The target is an iron-sulfur cluster assembly protein from a Candidatus Bathyarchaeota archaeon. The site of interest combines loops bearing aromatic side chains and prolines with neighbouring helices that offer mostly hydrophobic residues.

Target sequence: MPVDESKLSEEERIVYNALKDIRDPELGFSIVEAGFIDEVKVEDGRARIIYHLSAPFCPPIFALQIGLDIKHKLHSLPFIRESEVILVDHWQSEEINKAIRDYKP

The binder is a 119-residue nanobody, which starts as: QVQLQESGGGLVQAGGSLRLSCAASGSVSSDLVYGWYRQAPGKLRELVAAINSDGETYYADSVKGRFTISRDNAKNTVYLQMNSLKAEDTAVYYCNAHSPGIYINDYYWGQGTQVTVSS

Folding the sequences together gives this model.
Amino acid sequence: MPVDESKLSEEERIVYNALKDIRDPELGFSIVEAGFIDEVKVEDGRARIIYHLSAPFCPPIFALQIGLDIKHKLHSLPFIRESEVILVDHWQSEEINKAIRDYKP
Amino acid sequence: QVQLQESGGGLVQAGGSLRLSCAASGSVSSDLVYGWYRQAPGKLRELVAAINSDGETYYADSVKGRFTISRDNAKNTVYLQMNSLKAEDTAVYYCNAHSPGIYINDYYWGQGTQVTVSS
């Protein structure tokens, strides 16, 4: 489901806008404009991003790269201390999410 | 390296059927995930159906109940049975294969086969 921008806090809006720069590594479109972001939450310097791809069988290396790009972008923001980036609706989401969780930006 | 070659496209009347084939050759691993994508003029390429090495399948909502993906591992061939074809199914259909390894940047495309559905 697309994020409702009108309900975002100030910090959540800054995060959401920063994510617009992240591109699909294969096709080059903005992941935000494609509707891949399902949740943006920011509380006490902790960000939570939930994302999906166009289909559950997309190549896992591209799914992982997007998750890592999100994590990098979050930690480029001065008010973010911790992040949780979660891929949903992918058949390999468990393995991919473990890799995202273990990645240190 | 893996090469993919599609066949079975053509012109068909609405309500008809076609069967697409995709033969994989080269260093074909049994764990590859195969997909059929399509692209109509002026539209983005979209995943139509996919099948993994365990036989789990995915179908786009627009084709559920009409299309069936299957694979024959002995022949390294993937099929798309397309029934009850509609004009909106007109597109170039591409076979795709990729490794399930999350750190492996191996994916392959066929050259595409045209499917045209006339009314």

Residues are numbered sequentially along each chain, not by an antibody scheme. On the target, the site's loops include Ser54 to Pro59, Trp91 and Gln92, and a stretch around Glu26, while helices supply residues such as Pro60, Leu64 and Glu95. All structures and binding effects here are computed predictions, with no experiment behind them.

Each variant makes one mutation in the working design, the best nanobody so far. A mutation is carried forward only if it comes out ahead.

## Variant 1: Tyr107 to Arg

Tyr107, in the binder's CDR3 loop, hydrogen-bonds to target Glu26 and rests against both it and Phe62. With arginine here, the nanobody is predicted to bind more weakly.

Arg107 forms a salt bridge with target Glu26 and touches Pro59 and Phe62. Pairing charges means stripping water from both, and the bridge may not repay that cost plus the loss of the ring.

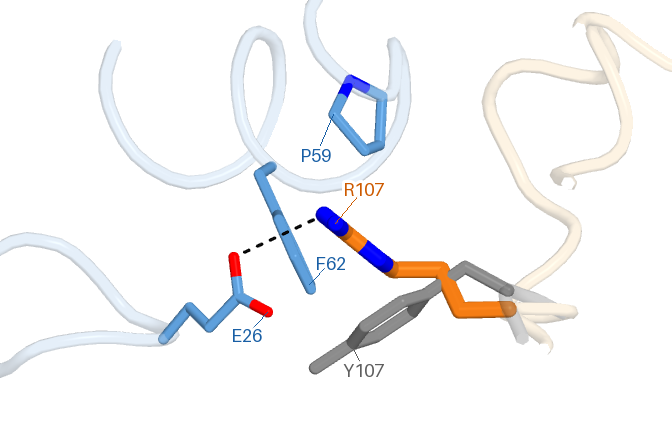
Binder Tyr107 (gray) to Arg (orange), with target Glu26, Pro59 and Phe62 in blue. Only one of the repeated predictions is pictured each time, with dashes for its possible hydrogen bonds; the text counts only contacts that most of the models share.

## Variant 2: Ile51 to Gln

Ile51 in CDR2 only grazes target Phe57. Swapping it for polar glutamine leaves the prediction about level.

Gln51 is just as peripheral, which probably explains the tolerance. Binder Leu47 loses its contact with target Ala55 at no evident cost.

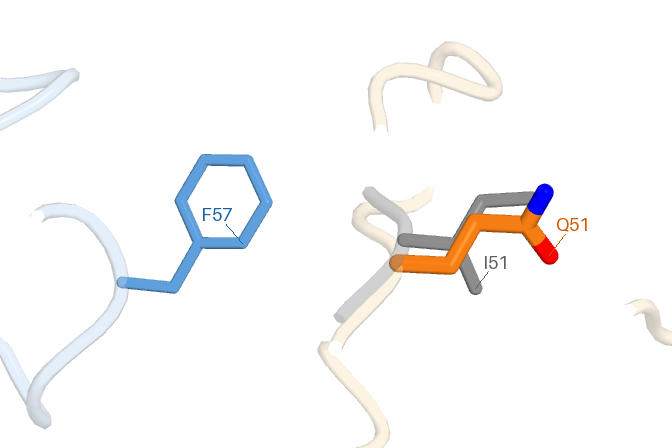
Binder Ile51 to Gln, with target Phe57.

## Variant 3: Asn105 to Phe

Asn105 in CDR3 lies against target Ile61. Phenylalanine makes no clear difference to predicted binding.

The ring reaches target Phe62 as well as Ile61. Elsewhere, binder Tyr37 and Tyr58 gain hydrogen bonds and Glu56 meets target Phe57, while binder Leu47 leaves target Ala55. A busier interface is not necessarily a better one.

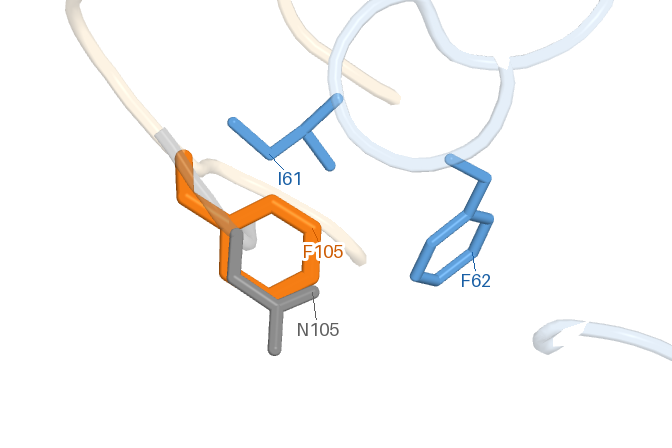
Binder Asn105 to Phe, with target Ile61 and Phe62.

## Variant 4: His98 to Asn

The ring of CDR3's His98 sits against target Pro59. The smaller asparagine comes out behind in the prediction.

Asn98 still touches that proline, but binder Asn105 loses target Ile61. An amide can mimic some of histidine's hydrogen bonding, yet it may offer a poorer surface for a proline to lean on.

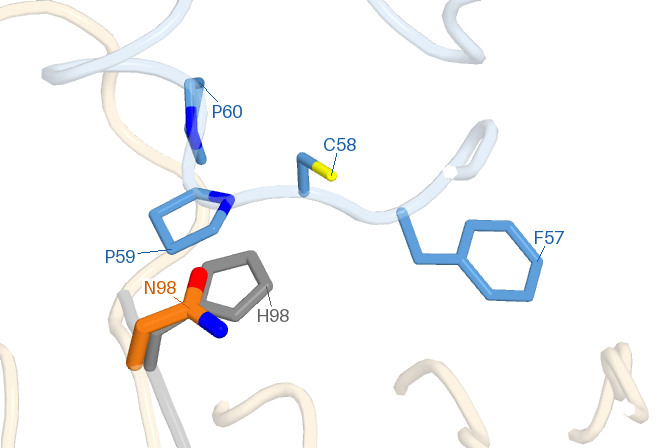
Binder His98 to Asn, with target Phe57, Cys58, Pro59 and Pro60.

## Variant 5: Ile51 to Tyr

This mutation puts a large aromatic in place of binder Ile51, at the fringe of target Phe57. The predicted effect is neutral.

Tyrosine hardly reaches the target either. Together with the glutamine result, this suggests that side chain 51 has little say in the interface.

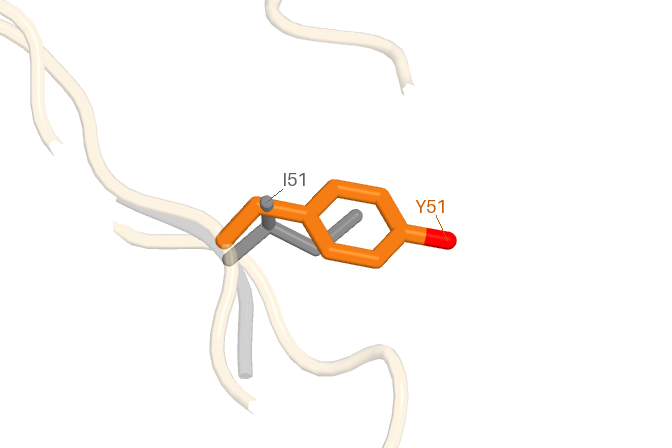
Binder Ile51 to Tyr, with no target residue near enough to draw.

## Variant 6: Val33 to Ile

Val33 in CDR1 nestles against target Phe57 and Trp91. Isoleucine adds a single carbon, and the predicted effect is negative.

Although larger, Ile33 only brushes those rings. Binder Leu47 and His98 gain contact with target Phe57, but binder Tyr58, Pro100 and Asn105 lose target Ala55, Trp91 and Ile61, respectively. The extra bulk seems to disturb a close fit.

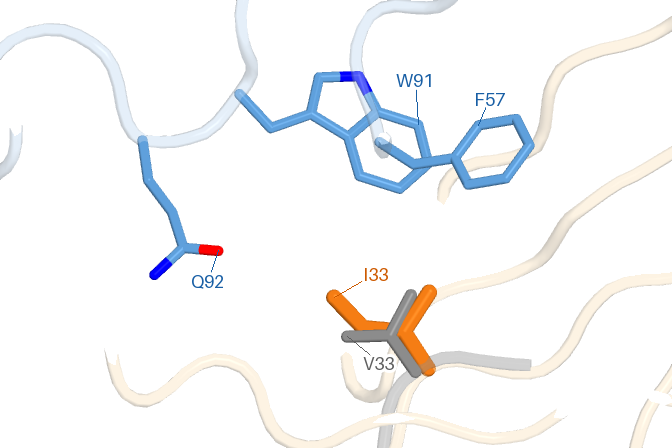
Binder Val33 to Ile, with target Phe57, Trp91 and Gln92.

## Variant 7: Ile102 to Trp

Ile102 in CDR3 contacts the target's helices at Pro60, Leu64 and Glu95. The tryptophan variant is predicted to bind far more weakly.

Trp102 keeps those partners, adds target Ile61 and Ile96, and hydrogen-bonds to Glu95. However, its binder neighbours Pro100 and Tyr103 lose target Trp91 and Leu64. The big ring probably wins its contacts by unseating the surrounding loop.

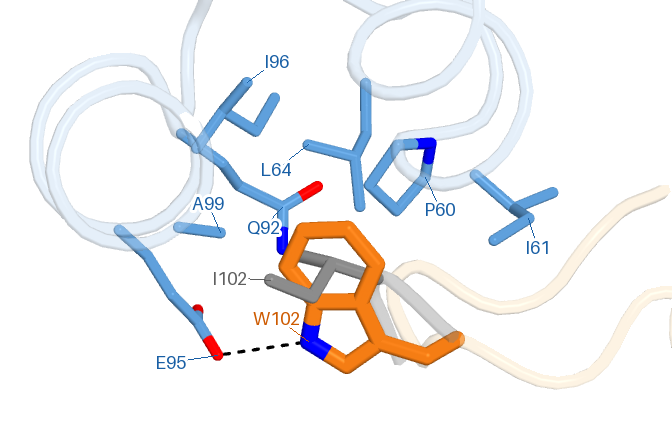
Binder Ile102 to Trp, with target residues including Pro60, Ile61, Leu64, Glu95 and Ile96.

## Variant 8: Gly101 to Ser

Gly101 in CDR3 makes only glancing contact with target Pro60. Serine puts the variant behind the working design in the prediction.

Ser101 adds little contact of its own, and among other shifts, binder Pro100 and Tyr103 again part from target Trp91 and Leu64. Glycine allows backbone angles that other residues resist, and this loop may need them.

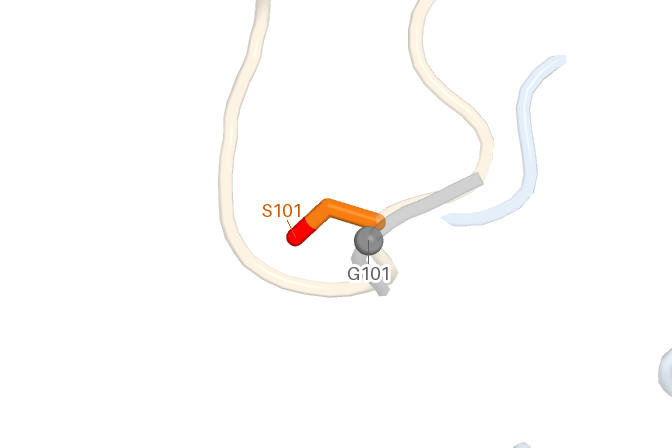
Binder Gly101 to Ser, with no target residue within drawing range.

## Variant 9: Val33 to Phe

Here an aromatic ring replaces binder Val33 beside target Phe57 and Trp91. Predicted binding weakens.

Phe33 touches the same partners, so the contacts do not explain the loss. Since isoleucine also falls behind, the position may simply suit a small side chain.

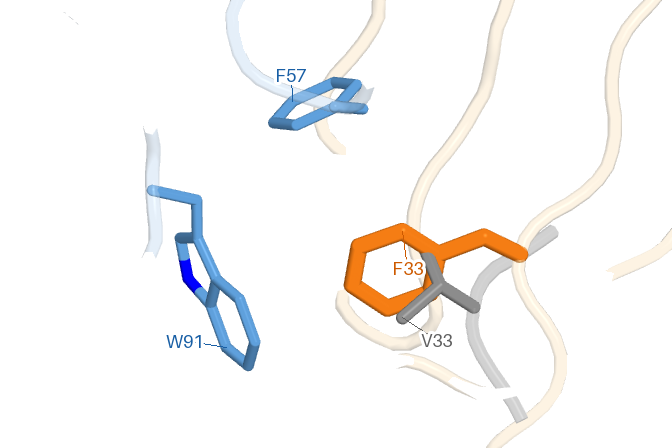
Binder Val33 to Phe, with target Phe57 and Trp91.

## Variant 10: Pro100 to Ile

Pro100 in CDR3 leans on target Trp91, and its backbone hydrogen-bonds to target Gln92. The predicted effect of isoleucine is strongly negative.

No reliable placement of the nanobody emerges, so there are no new contacts to interpret. Proline restricts the backbone, and it plausibly holds CDR3 in a shape that hydrophobicity alone cannot maintain.

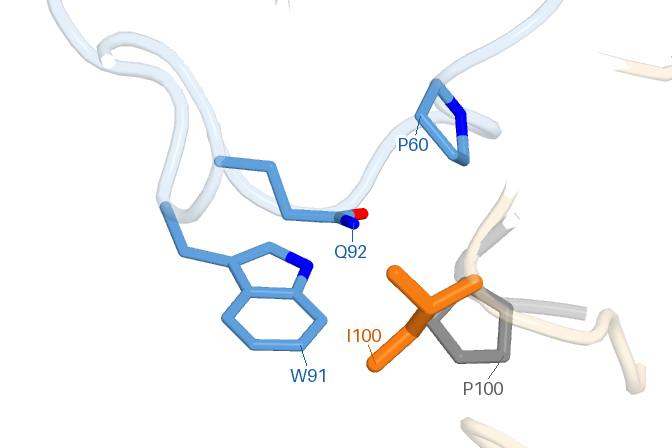
Binder Pro100 to Ile, overlaid on the working design's pose, with target Pro60, Trp91 and Gln92.

## Variant 11: His98 to Pro

Binder His98, the partner of target Pro59, now becomes a proline itself. This variant comes out far behind in the prediction.

Its position on the target is uncertain. Proline removes both the histidine ring and a backbone hydrogen-bond donor, so it may distort the base of CDR3 in a way asparagine does not.

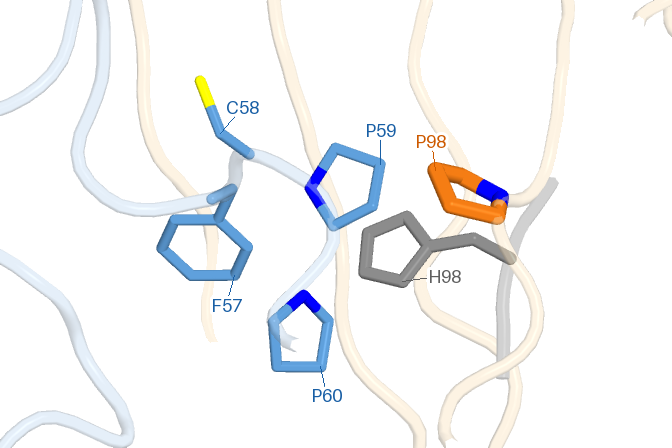
Binder His98 to Pro, overlaid on the working design's pose, with target Phe57, Cys58, Pro59 and Pro60.

## Variant 12: Ile102 to Asn

Asparagine puts a polar group of similar size where binder Ile102 meets target Pro60, Leu64 and Glu95. Much weaker binding is predicted.

The modelled complex is too uncertain to read, but an amide is probably a poor match for this largely greasy patch. With tryptophan also disfavored, both size and hydrophobicity appear to matter.

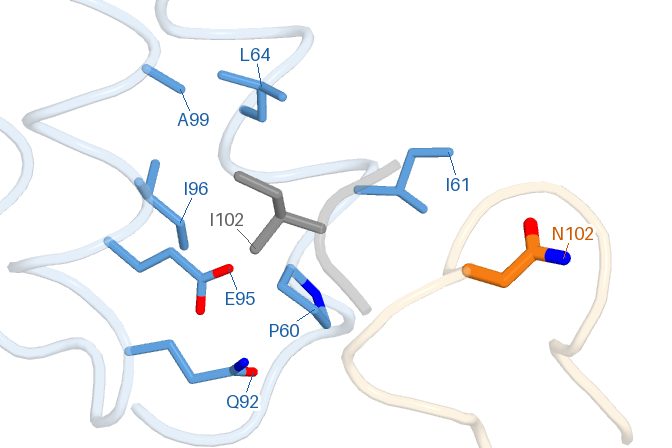
Binder Ile102 to Asn, overlaid on the working design's pose, with target residues including Pro60, Leu64 and Glu95.

## Variant 13: Asn52 to Ile

Asn52 in CDR2 touches target Phe57 and Trp91. Isoleucine roughly ties with the working design in the prediction.

Ile52 keeps both partners, suggesting that the amide is dispensable. Changes elsewhere, including a new contact between binder Leu44 and target Phe29, bring no net advantage.

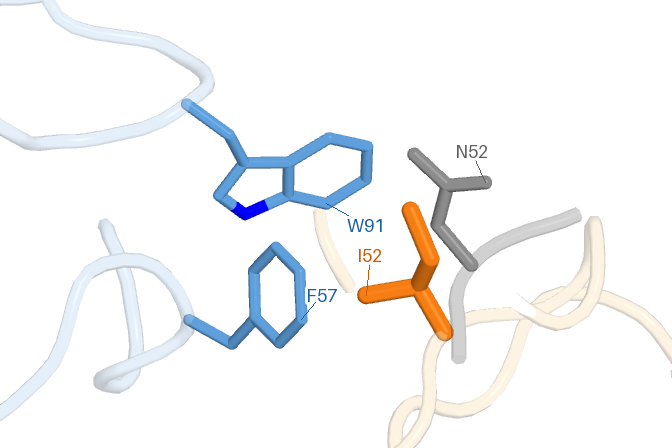
Binder Asn52 to Ile, with target Phe57 and Trp91.

## Variant 14: Ala50 to Met

Ala50 in CDR2 presents its methyl group to target Phe57. With methionine, the nanobody is predicted to bind more tightly, and this becomes the working design.

Met50 keeps target Phe57 and extends to Cys58. Binder framework residue Tyr37 also settles against target Glu26 and Leu27, hydrogen-bonding to the glutamate. The flexible, nonpolar methionine likely fills space that alanine leaves empty. The Tyr37 hydrogen bond alone is an unlikely explanation, since it also appears in the neutral variants 3 and 13.

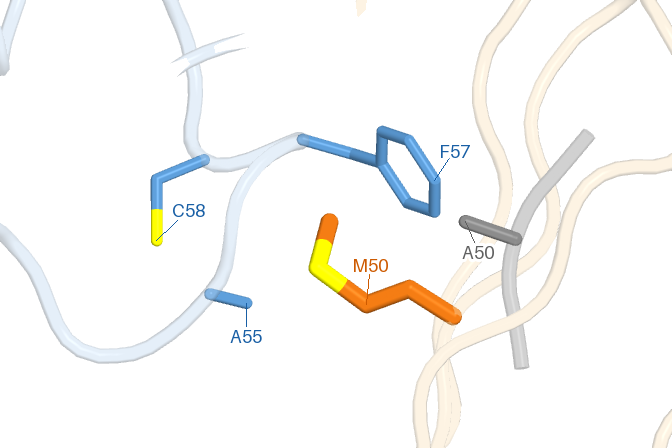
Binder Ala50 to Met, with target Ala55, Phe57 and Cys58.

## Variant 15: Glu56 to Asn

In the working design, now carrying Met50, Glu56 of CDR2 lies against target Phe57. Predicted binding is essentially unchanged with asparagine, so glutamate stays.

Asn56 makes the same contact, which apparently depends on neither the negative charge nor the longer side chain.

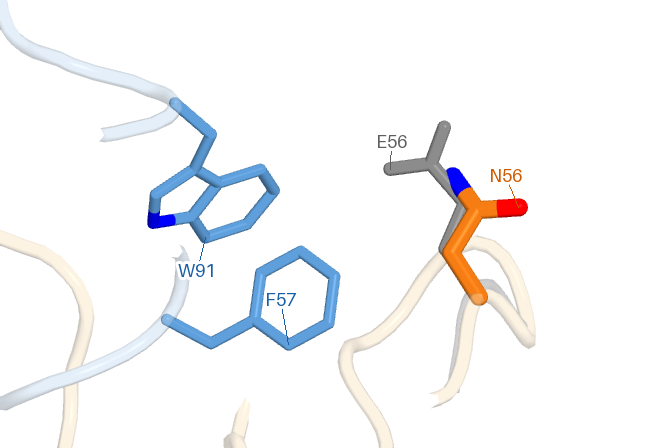
Binder Glu56 to Asn, with target Phe57 and Trp91.

## Variant 16: Ser99 to Leu

Ser99 in CDR3 just skims target Pro60. Leucine comes out ahead in the prediction and joins Met50 in the working design.

Leu99 itself has no consistent contact with the target. Instead, binder Pro100 gains target Pro60, and binder Ile102 recovers the contact with target Leu64 that it had in the starting design. The Pro100 backbone hydrogen bond to target Gln92 disappears, as does the contact of binder Asn105 with target Ile61. The benefit is probably indirect, through a change in how CDR3 sits.

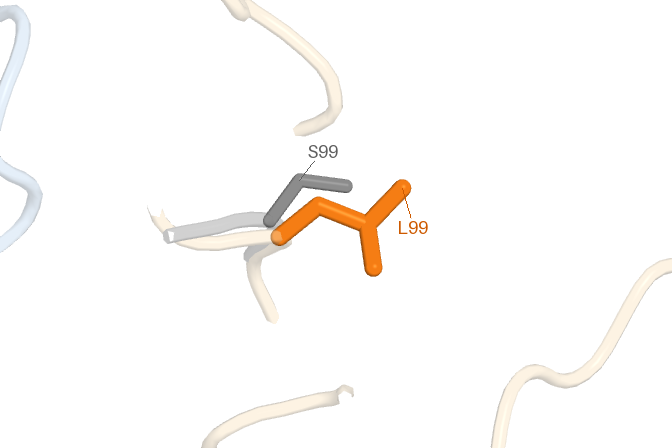
Binder Ser99 to Leu, with no target residue close enough to show.

## The resulting design

The best design overall carries Ala50 to Met and Ser99 to Leu, and it comes out far ahead of the starting nanobody in the prediction. Its interface is modelled with confidence.

Final sequence: QVQLQESGGGLVQAGGSLRLSCAASGSVSSDLVYGWYRQAPGKLRELVAMINSDGETYYADSVKGRFTISRDNAKNTVYLQMNSLKAEDTAVYYCNAHLPGIYINDYYWGQGTQVTVSS

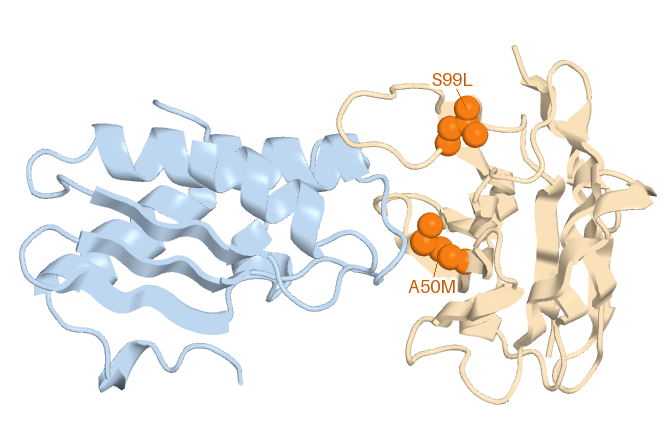
The whole final complex, with the target in pale blue, the binder in pale orange, and binder Met50 and Leu99 as orange spheres.

## What this target wants from a binder

The predictions favor a close fit around the target's Phe57 loop and Trp91. Binder Met50, Asn52, Glu56 and Tyr58 gather around target Phe57, while binder Val33, Asn52 and Pro100 meet target Trp91. A long, flexible hydrophobic side chain is favored at binder position 50 and a compact valine at 33. Positions 51, 52, 56 and 105 tolerate the substitutions tried, without gain. The binder's framework takes part too, with Tyr37, Leu44 and Arg45 covering the target loop from Glu26 to Phe29.

In CDR3, the predictions favor histidine at 98 against target Pro59, a medium-sized aliphatic residue at 102 against the target's helices, and tyrosine at 107 to combine ring contact with a hydrogen bond to target Glu26. Binder Leu99, Pro100 and Gly101 appear to set the loop's shape. The changes to avoid are extra bulk at 33, a very large or polar residue at 102, trading Tyr107 for a charge pair, and replacing His98, Pro100 or Gly101. In these predictions, added contacts at one position are worth little if the rest of the loop loses its seat.